Scientist: The target is a bacterial DNA binding HTH domain-containing protein: MEIYPIRAHRIHIVITLDLREFQQQQEKDFLQTSLQQAKFNQKKAAELLGLTYHQLRALLKKHQI

The starting nanobody, numbered sequentially along its chain, is: QVQLQESGGGLVQPGGSLRLSCIASGRSISDDALGWFRQVPGKERTFVSGITASGSVIYYVNSVKGRFTISRDRAKNTVYLQMNSLKPEDTAVYYCAADSFENGDTYWGQGTQVTVSS

Backbone model:
Amino acid sequence: MEIYPIRAHRIHIVITLDLREFQQQQEKDFLQTSLQQAKFNQKKAAELLGLTYHQLRALLKKHQI
Amino acid sequence: QVQLQESGGGLVQPGGSLRLSCIASGRSISDDALGWFRQVPGKERTFVSGITASGSVIYYVNSVKGRFTISRDRAKNTVYLQMNSLKPEDTAVYYCAADSFENGDTYWGQGTQVTVSS
């Protein structure tokens, strides 16, 4: 579901994003913000998120960052 | 483990352009997050720009946004910094950095001098 004119029978999809998709997007946003705050130092980004480096690495790979 | 070597620095007049290159040897940096930093004598090294392994996230500090462009060439194991509209305030030693995907350690190049002066 993309940026497009909303038709009545597709309003549901645009308004009610899949919960899983919403949660994945929020996770991706946190990863990106933490990388920016850490000036792309990945160990520091992991610390900001309360993660180990290996947990961060898995999330970065999951989201193709 | 990895060795980074910058090149492309030099003396340029205000408003000029330079393209910095950083080539890696010893291993591939295709999976690394990459960045450029700069240092003026007597001050701490400061972040300039970064690019993630996939290239999906690119960041610039406000002072260089719109003037500098970071990019990478995976086939050449190289990261670049195109610097346009250079100002005297951009005078510094520029370092590239690779954050290892495997362990998160940061590896640094030796630096290349950029001098912007009339």

Colleague: All the structures and outcomes here are computed predictions, not measurements.

Scientist: What happens with Ser56Gly and Val57Leu in the binder's CDR2, plus Phe101Met in CDR3?

Colleague: Ser56 grazes target Gln64 and Ile65, and Val57 rests on target Gln32. Phe101 lies against target Arg57 and hydrogen-bonds through its backbone to target Tyr53. Computed binding goes down sharply, with no reliable pose. Losing a flat ring against arginine may matter, but the mutations cannot be separated.

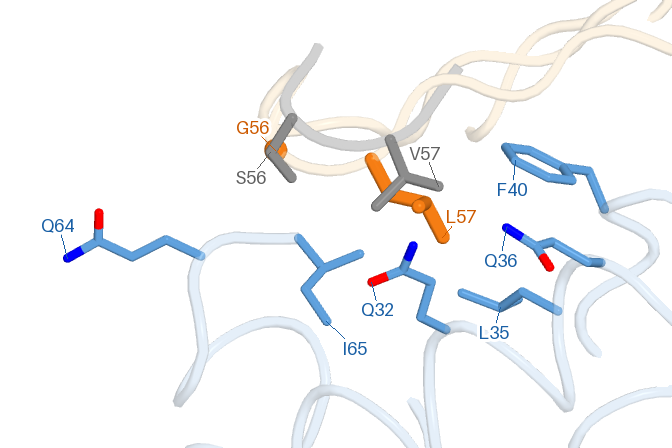
Val57Leu and Ser56Gly near target Gln32, Gln36, Gln64 and Ile65, with old side chains gray, new ones orange and target residues blue. In every panel, a dashed line is a polar contact in that particular model; the text counts only contacts that most of the models share.

Scientist: How about Ala33Pro in CDR1, with Thr52Ile and Ser100Leu?

Colleague: Ala33 brushes target Phe40 and Gln42, Thr52 sits against target Phe40 and Ile65, and Ser100's backbone bonds to target Tyr53. Predicted binding is weaker, and the binder's placement becomes uncertain. Proline restricts the backbone and the other mutations add greasy bulk, so either could disturb the fit.

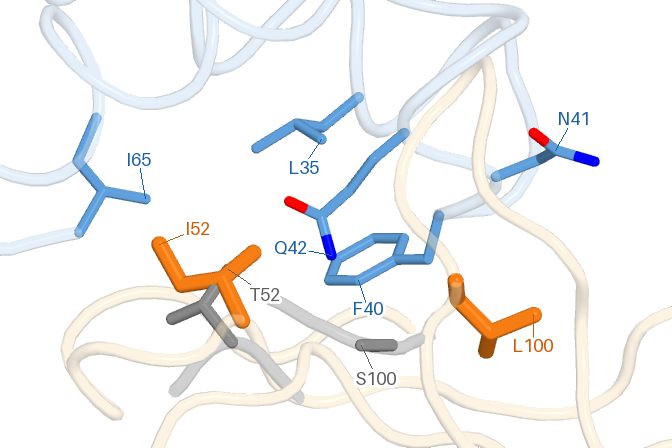
Thr52Ile and Ser100Leu, overlaid on the earlier pose, near target Phe40, Gln42 and Ile65.

Scientist: And Gly50Tyr, Ile51Thr and Gly104Trp?

Colleague: Gly50 and Ile51, in CDR2, make only glancing contact with target Phe40, as Gly104 in CDR3 does with target Lys43 and Tyr53. This design is far less likely to bind, by the model, and has no dependable pose. Large rings may not fit where glycines were.

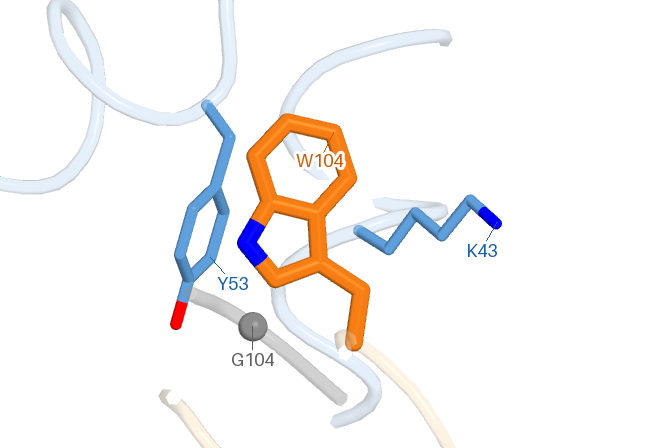
Gly104Trp beside target Lys43 and Tyr53.

Scientist: What does Gly104Leu do alone?

Colleague: It replaces that same glycine at the edge of target Lys43 and Tyr53, and is predicted to be very harmful. No convincing complex forms. Since this mutation stands alone, I infer that the position needs glycine's small size or its freedom to bend the backbone.

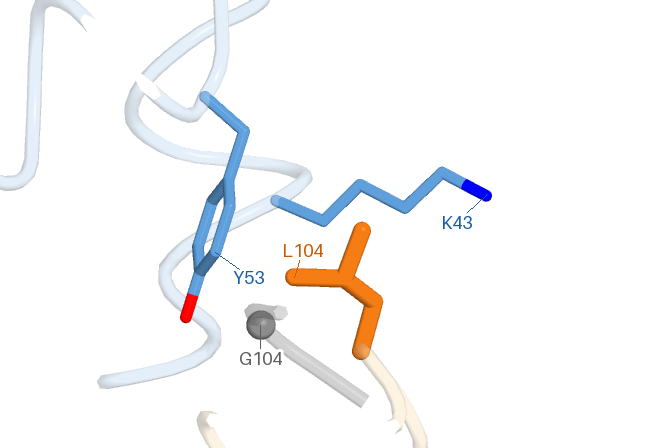
Gly104Leu beside target Lys43 and Tyr53.

Scientist: Suppose we take Ile51Trp, Ala53His and Phe101Leu.

Colleague: Ile51 skims target Phe40 and Ala53 skims target Ile65, while Phe101 meets target Tyr53 and Arg57. Predicted binding is greatly reduced, leaving no trustworthy pose. Crowding in CDR2 and loss of the Phe101 ring are both plausible causes.

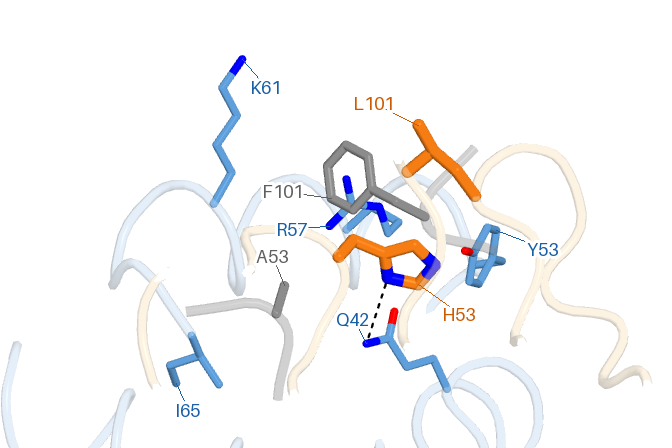
Phe101Leu and Ala53His near target Tyr53, Arg57, Lys61 and Ile65.

Scientist: What about Ser54Gly, Phe101Trp and Gly104Arg?

Colleague: Ser54 hydrogen-bonds to the backbone of target Gln64 and leans on target Ile65. Phe101 lies on target Arg57, with Gly104 near target Lys43 and Tyr53. Computed binding goes down steeply, and the model cannot settle on a pose. Replacing Gly104 might be enough, so this says little about tryptophan at 101.

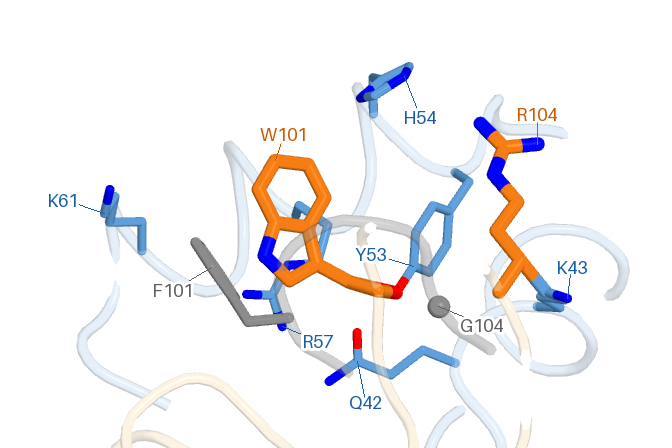
Phe101Trp and Gly104Arg near target Lys43, Tyr53 and Arg57.

Scientist: And Thr52Ser by itself?

Colleague: Thr52 is the CDR2 residue against target Phe40 and Ile65. Predicted binding is much stronger, and this becomes the running best. Ser52 stays against Ile65 and hydrogen-bonds to its backbone. Binder Ala33 now settles on target Phe40 and Gln42, and binder Val57 reaches target Gln36. Dropping a methyl group while keeping the hydroxyl probably lets the loops sit closer.

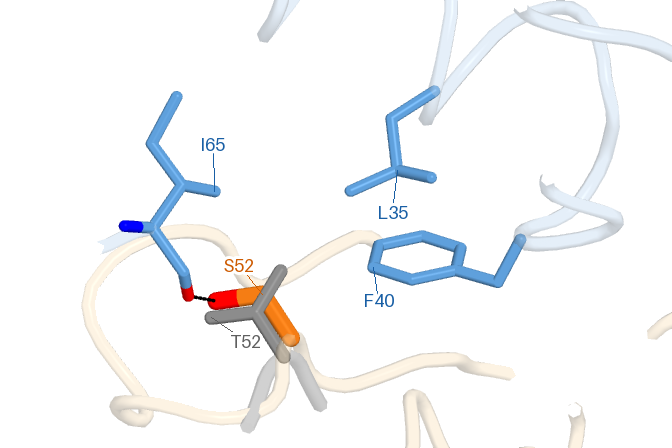
Thr52Ser near target Leu35, Phe40 and Ile65.

Scientist: From there, what do Ser52Gly, Ser100Val and Thr106Arg do?

Colleague: Ser52 bonds to target Ile65, Ser100's backbone bonds to target Gln42 and Tyr53, and Thr106 in CDR3 just reaches target Asn41. Together they are predicted to be very harmful. Arg106 meets Asn41 and bonds to target Phe40's backbone, but Gly52 loses the Ile65 bond and Val100 the Gln42 bond. Binder Ala33 and Val57 also leave Phe40. Position 52 may need a hydroxyl as well as small size.

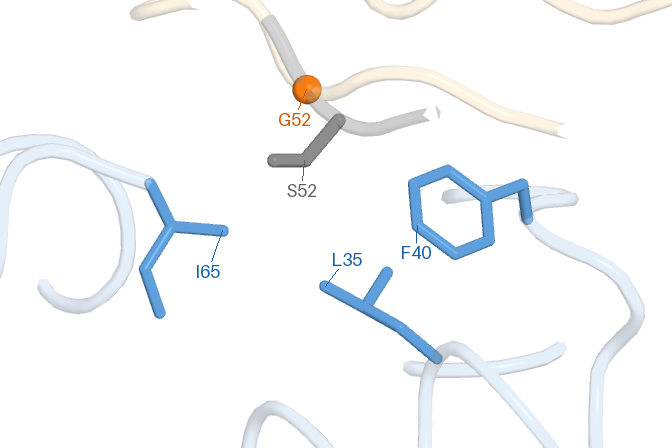
Ser52Gly near target Leu35, Phe40 and Ile65.

Scientist: Does Ser30Asp make a difference?

Colleague: Ser30, in CDR1, has no lasting contact with the target. Predicted binding is essentially unchanged, so the running best stands. Asp30 finds no partner either, which probably explains why its charge matters little.

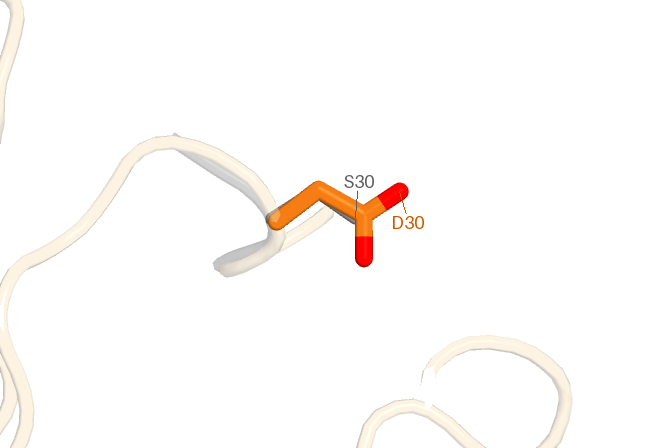
Ser30Asp, with no target residue close enough to show.

Scientist: How do Gly50Arg, Ser52Arg and Ser56Gly fare?

Colleague: Gly50 grazes target Phe40, Ser52 bonds to target Ile65, and Ser56 brushes target Gln64 and Ile65. The model makes this design much less likely to bind and offers no firm pose. Long, charged side chains seem ill suited to the close, hydrophobic patch around Phe40.

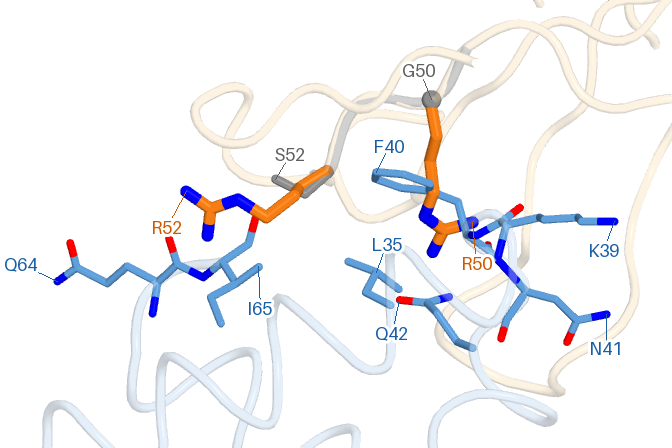
Ser52Arg and Gly50Arg, overlaid on the earlier pose, near target Leu35, Phe40 and Ile65.

Scientist: What of Ala53Glu, Ser54Tyr and Tyr59Arg, all in CDR2?

Colleague: Ala53 and Ser54 make backbone-to-backbone bonds with target Ile65, and Ser54 also bonds to the backbone of target Gln64. Tyr59 covers target Gln36 and Phe40. Predicted binding is far weaker. Yet Glu53 forms a salt bridge with target Lys61, Tyr54 lies against Lys61, Gln64 and Ile65, and Arg59 keeps tyrosine's neighbors while bonding to Gln36's backbone. These gains may not repay losing Ala53's bond, Ser54's side-chain bonding and Tyr59's ring. Binder Ala33 also slips off target Gln42.

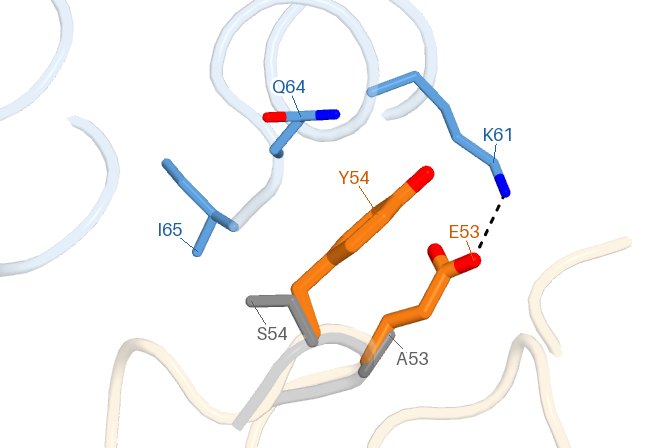
Ser54Tyr and Ala53Glu near target Lys61, Gln64 and Ile65.

Scientist: And Ser100Asp alone?

Colleague: Ser100, in CDR3, bonds through its backbone to target Gln42 and Tyr53. Computed binding goes down. Asp100 keeps only the Tyr53 bond, binder Asp99 loses some bonding to Gln42, and binder Tyr59 leaves target Gln36. Meanwhile binder Ala33 bonds to Gln42, and binder Asp31 and Asp32 form salt bridges with target Lys61 and Arg57, respectively. The binder seems to shift, trading its original fit for less useful contacts.

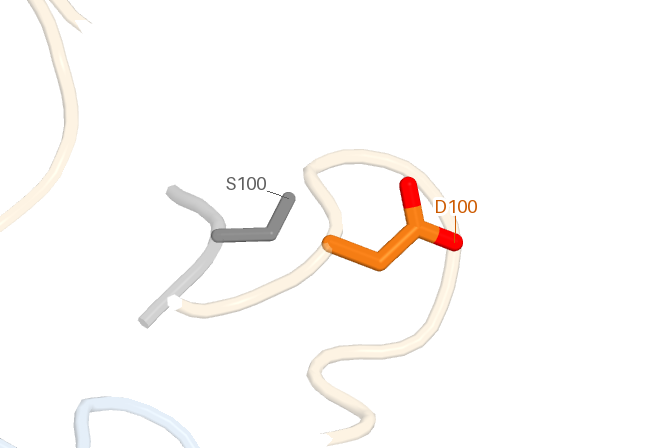
Ser100Asp, with the old binder overlaid on the new pose and no target residue close enough to show.

Scientist: What happens with Ser52Arg, Ser54Asn and Asp99Glu?

Colleague: Ser52 bonds to target Ile65, and Ser54 to target Gln64 and Ile65. Asp99, in CDR3, nestles against target Asn41 and Gln42, bonding to Gln42's backbone and side chain. Predicted binding is heavily reduced, without a credible pose. Each mutation lengthens a hydrogen-bonding residue and could spoil its geometry, though none is isolated.

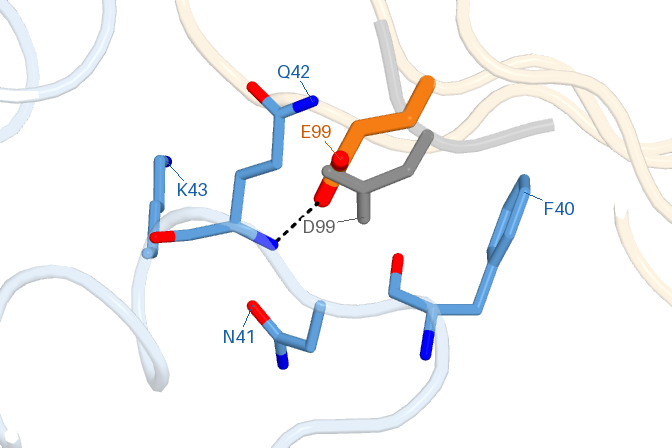
Asp99Glu near target Phe40, Asn41, Gln42 and Lys43.

Scientist: How about Ser54Met, Tyr59Met and Gly104Arg?

Colleague: Ser54 bonds to target Gln64 and Ile65, Tyr59 lies on target Gln36 and Phe40, and Gly104's backbone now bonds to target Tyr53. Computed binding goes down a long way. The methionines touch the same neighbors, but Met54 keeps only its backbone bond. Arg104 rests on target Lys43, bringing like charges together, and the backbone bonds from binder positions 99 and 100 to target Gln42, and 101 and 104 to Tyr53, disappear. Binder Asp31 and Asp32 gain target Arg57, and binder Ser56 bonds to Ile65, apparently too little to offset a disturbed CDR3.

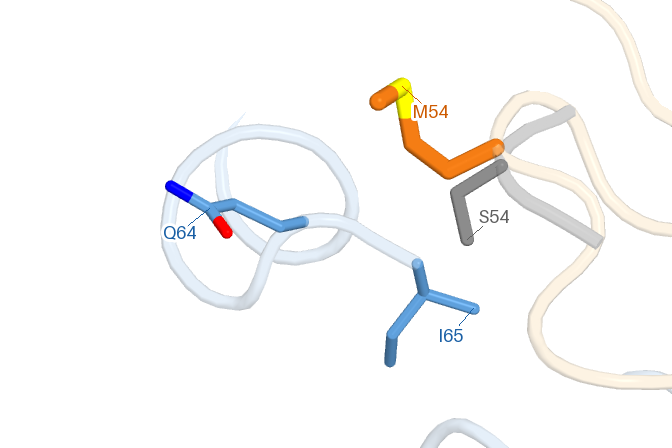
Ser54Met beside target Gln64 and Ile65.

Scientist: And Gly55Ser, Asp99Asn and Asp105Glu?

Colleague: Gly55, in CDR2, skims target Ile65. Asp99 holds target Asn41 and Gln42, and Asp105, in CDR3, forms a salt bridge with target Lys43. Predicted binding is improved, making this the running best. Asn99 preserves aspartate's shape and contacts without the charge, Glu105 keeps the bridge, and Ser55 has no stable contact. Binder Ser56 gains a bond to target Gln64's backbone, while Val57 loses target Gln36 and Ser100 loses its Gln42 bond. The contacts don't clearly explain the gain or single out a mutation.

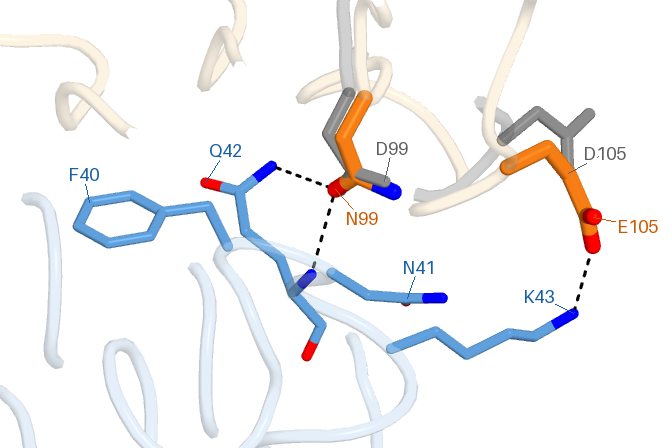
Asp99Asn and Asp105Glu near target Asn41, Gln42 and Lys43.

Scientist: What does Ser28Thr do on top of that?

Colleague: Ser28 sits in CDR1 without any consistent target contact. The mutation is predicted to be harmless but no real help, and is not carried forward. Thr28 stays clear of the target too, so its extra methyl probably has nothing to affect.

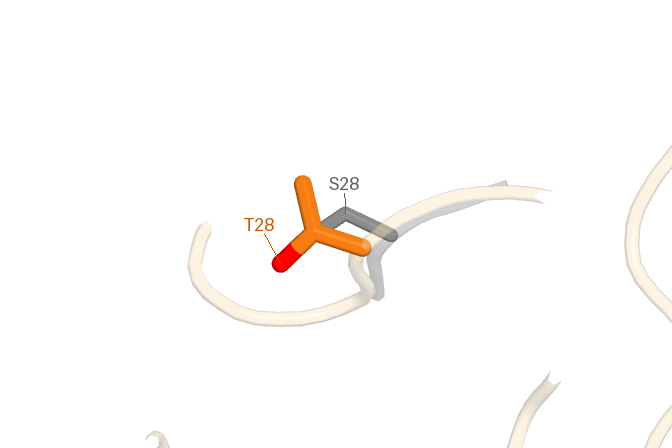
Ser28Thr, with no target residue near enough to draw.

Scientist: And Gly50Trp, Val57Trp and Asn103Ala?

Colleague: Gly50 brushes target Phe40, Val57 fits against target Gln32, Phe40 and Ile65, and Asn103 in CDR3 grazes target Lys43 and Tyr53. Predicted binding is much weaker, with no reliable placement. The tryptophans probably overfill the space around Phe40, though Asn103Ala could contribute.

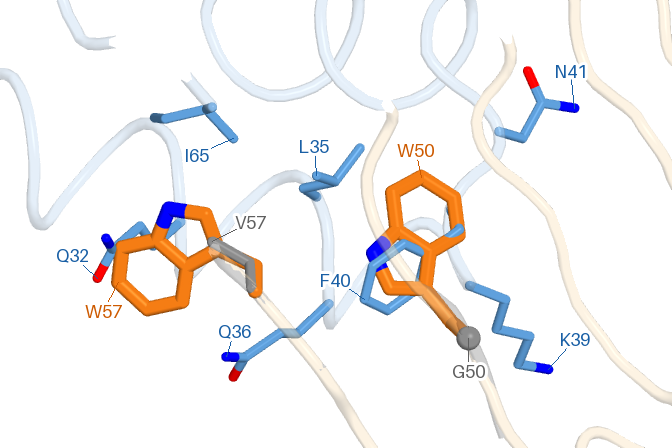
Val57Trp and Gly50Trp, overlaid on the earlier pose, near target Gln32, Phe40 and Ile65.

Scientist: Which design comes out best overall?

Colleague: The one carrying Thr52Ser, Gly55Ser, Asp99Asn and Asp105Glu. Its modelled interface is confident, and its predicted binding is far stronger than at the start: QVQLQESGGGLVQPGGSLRLSCIASGRSISDDALGWFRQVPGKERTFVSGISASSSVIYYVNSVKGRFTISRDRAKNTVYLQMNSLKPEDTAVYYCAANSFENGETYWGQGTQVTVSS

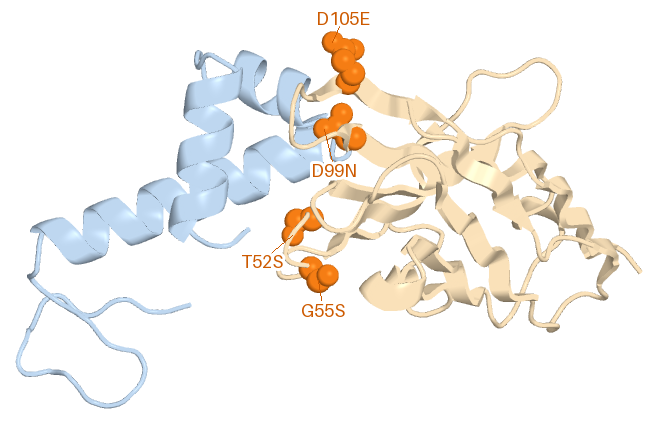
The whole final complex, with the target pale blue, the binder pale orange and side chains that differ from the start as orange spheres.

Scientist: So what does this target want from a binder?

Colleague: The predictions favor a close fit around target Phe40, made by the binder's aromatic Phe47, in the framework, and Tyr59, with compact Ala33 and Val57. At the target's Gln64 and Ile65, they favor small polar side chains: serine at binder position 52, the best-supported choice, and serines at 54 and 56 that reach the target's backbone.

In CDR3, they favor a short hydrogen-bonding residue at 99 for target Asn41 and Gln42, and an acid at 105 for target Lys43. The backbone of binder Ser100, Phe101 and Glu102 holds target Tyr53 and Arg57, with Phe101's ring against the arginine.

The predictions argue against replacing Gly104 with anything bulky or putting aspartate at 100. Bulk at binder positions 50, 52 and 54, and replacements for Phe101, also fare poorly, though only ever in combination with other mutations. New salt bridges do not appear to make up for losing the close fit and its hydrogen bonds.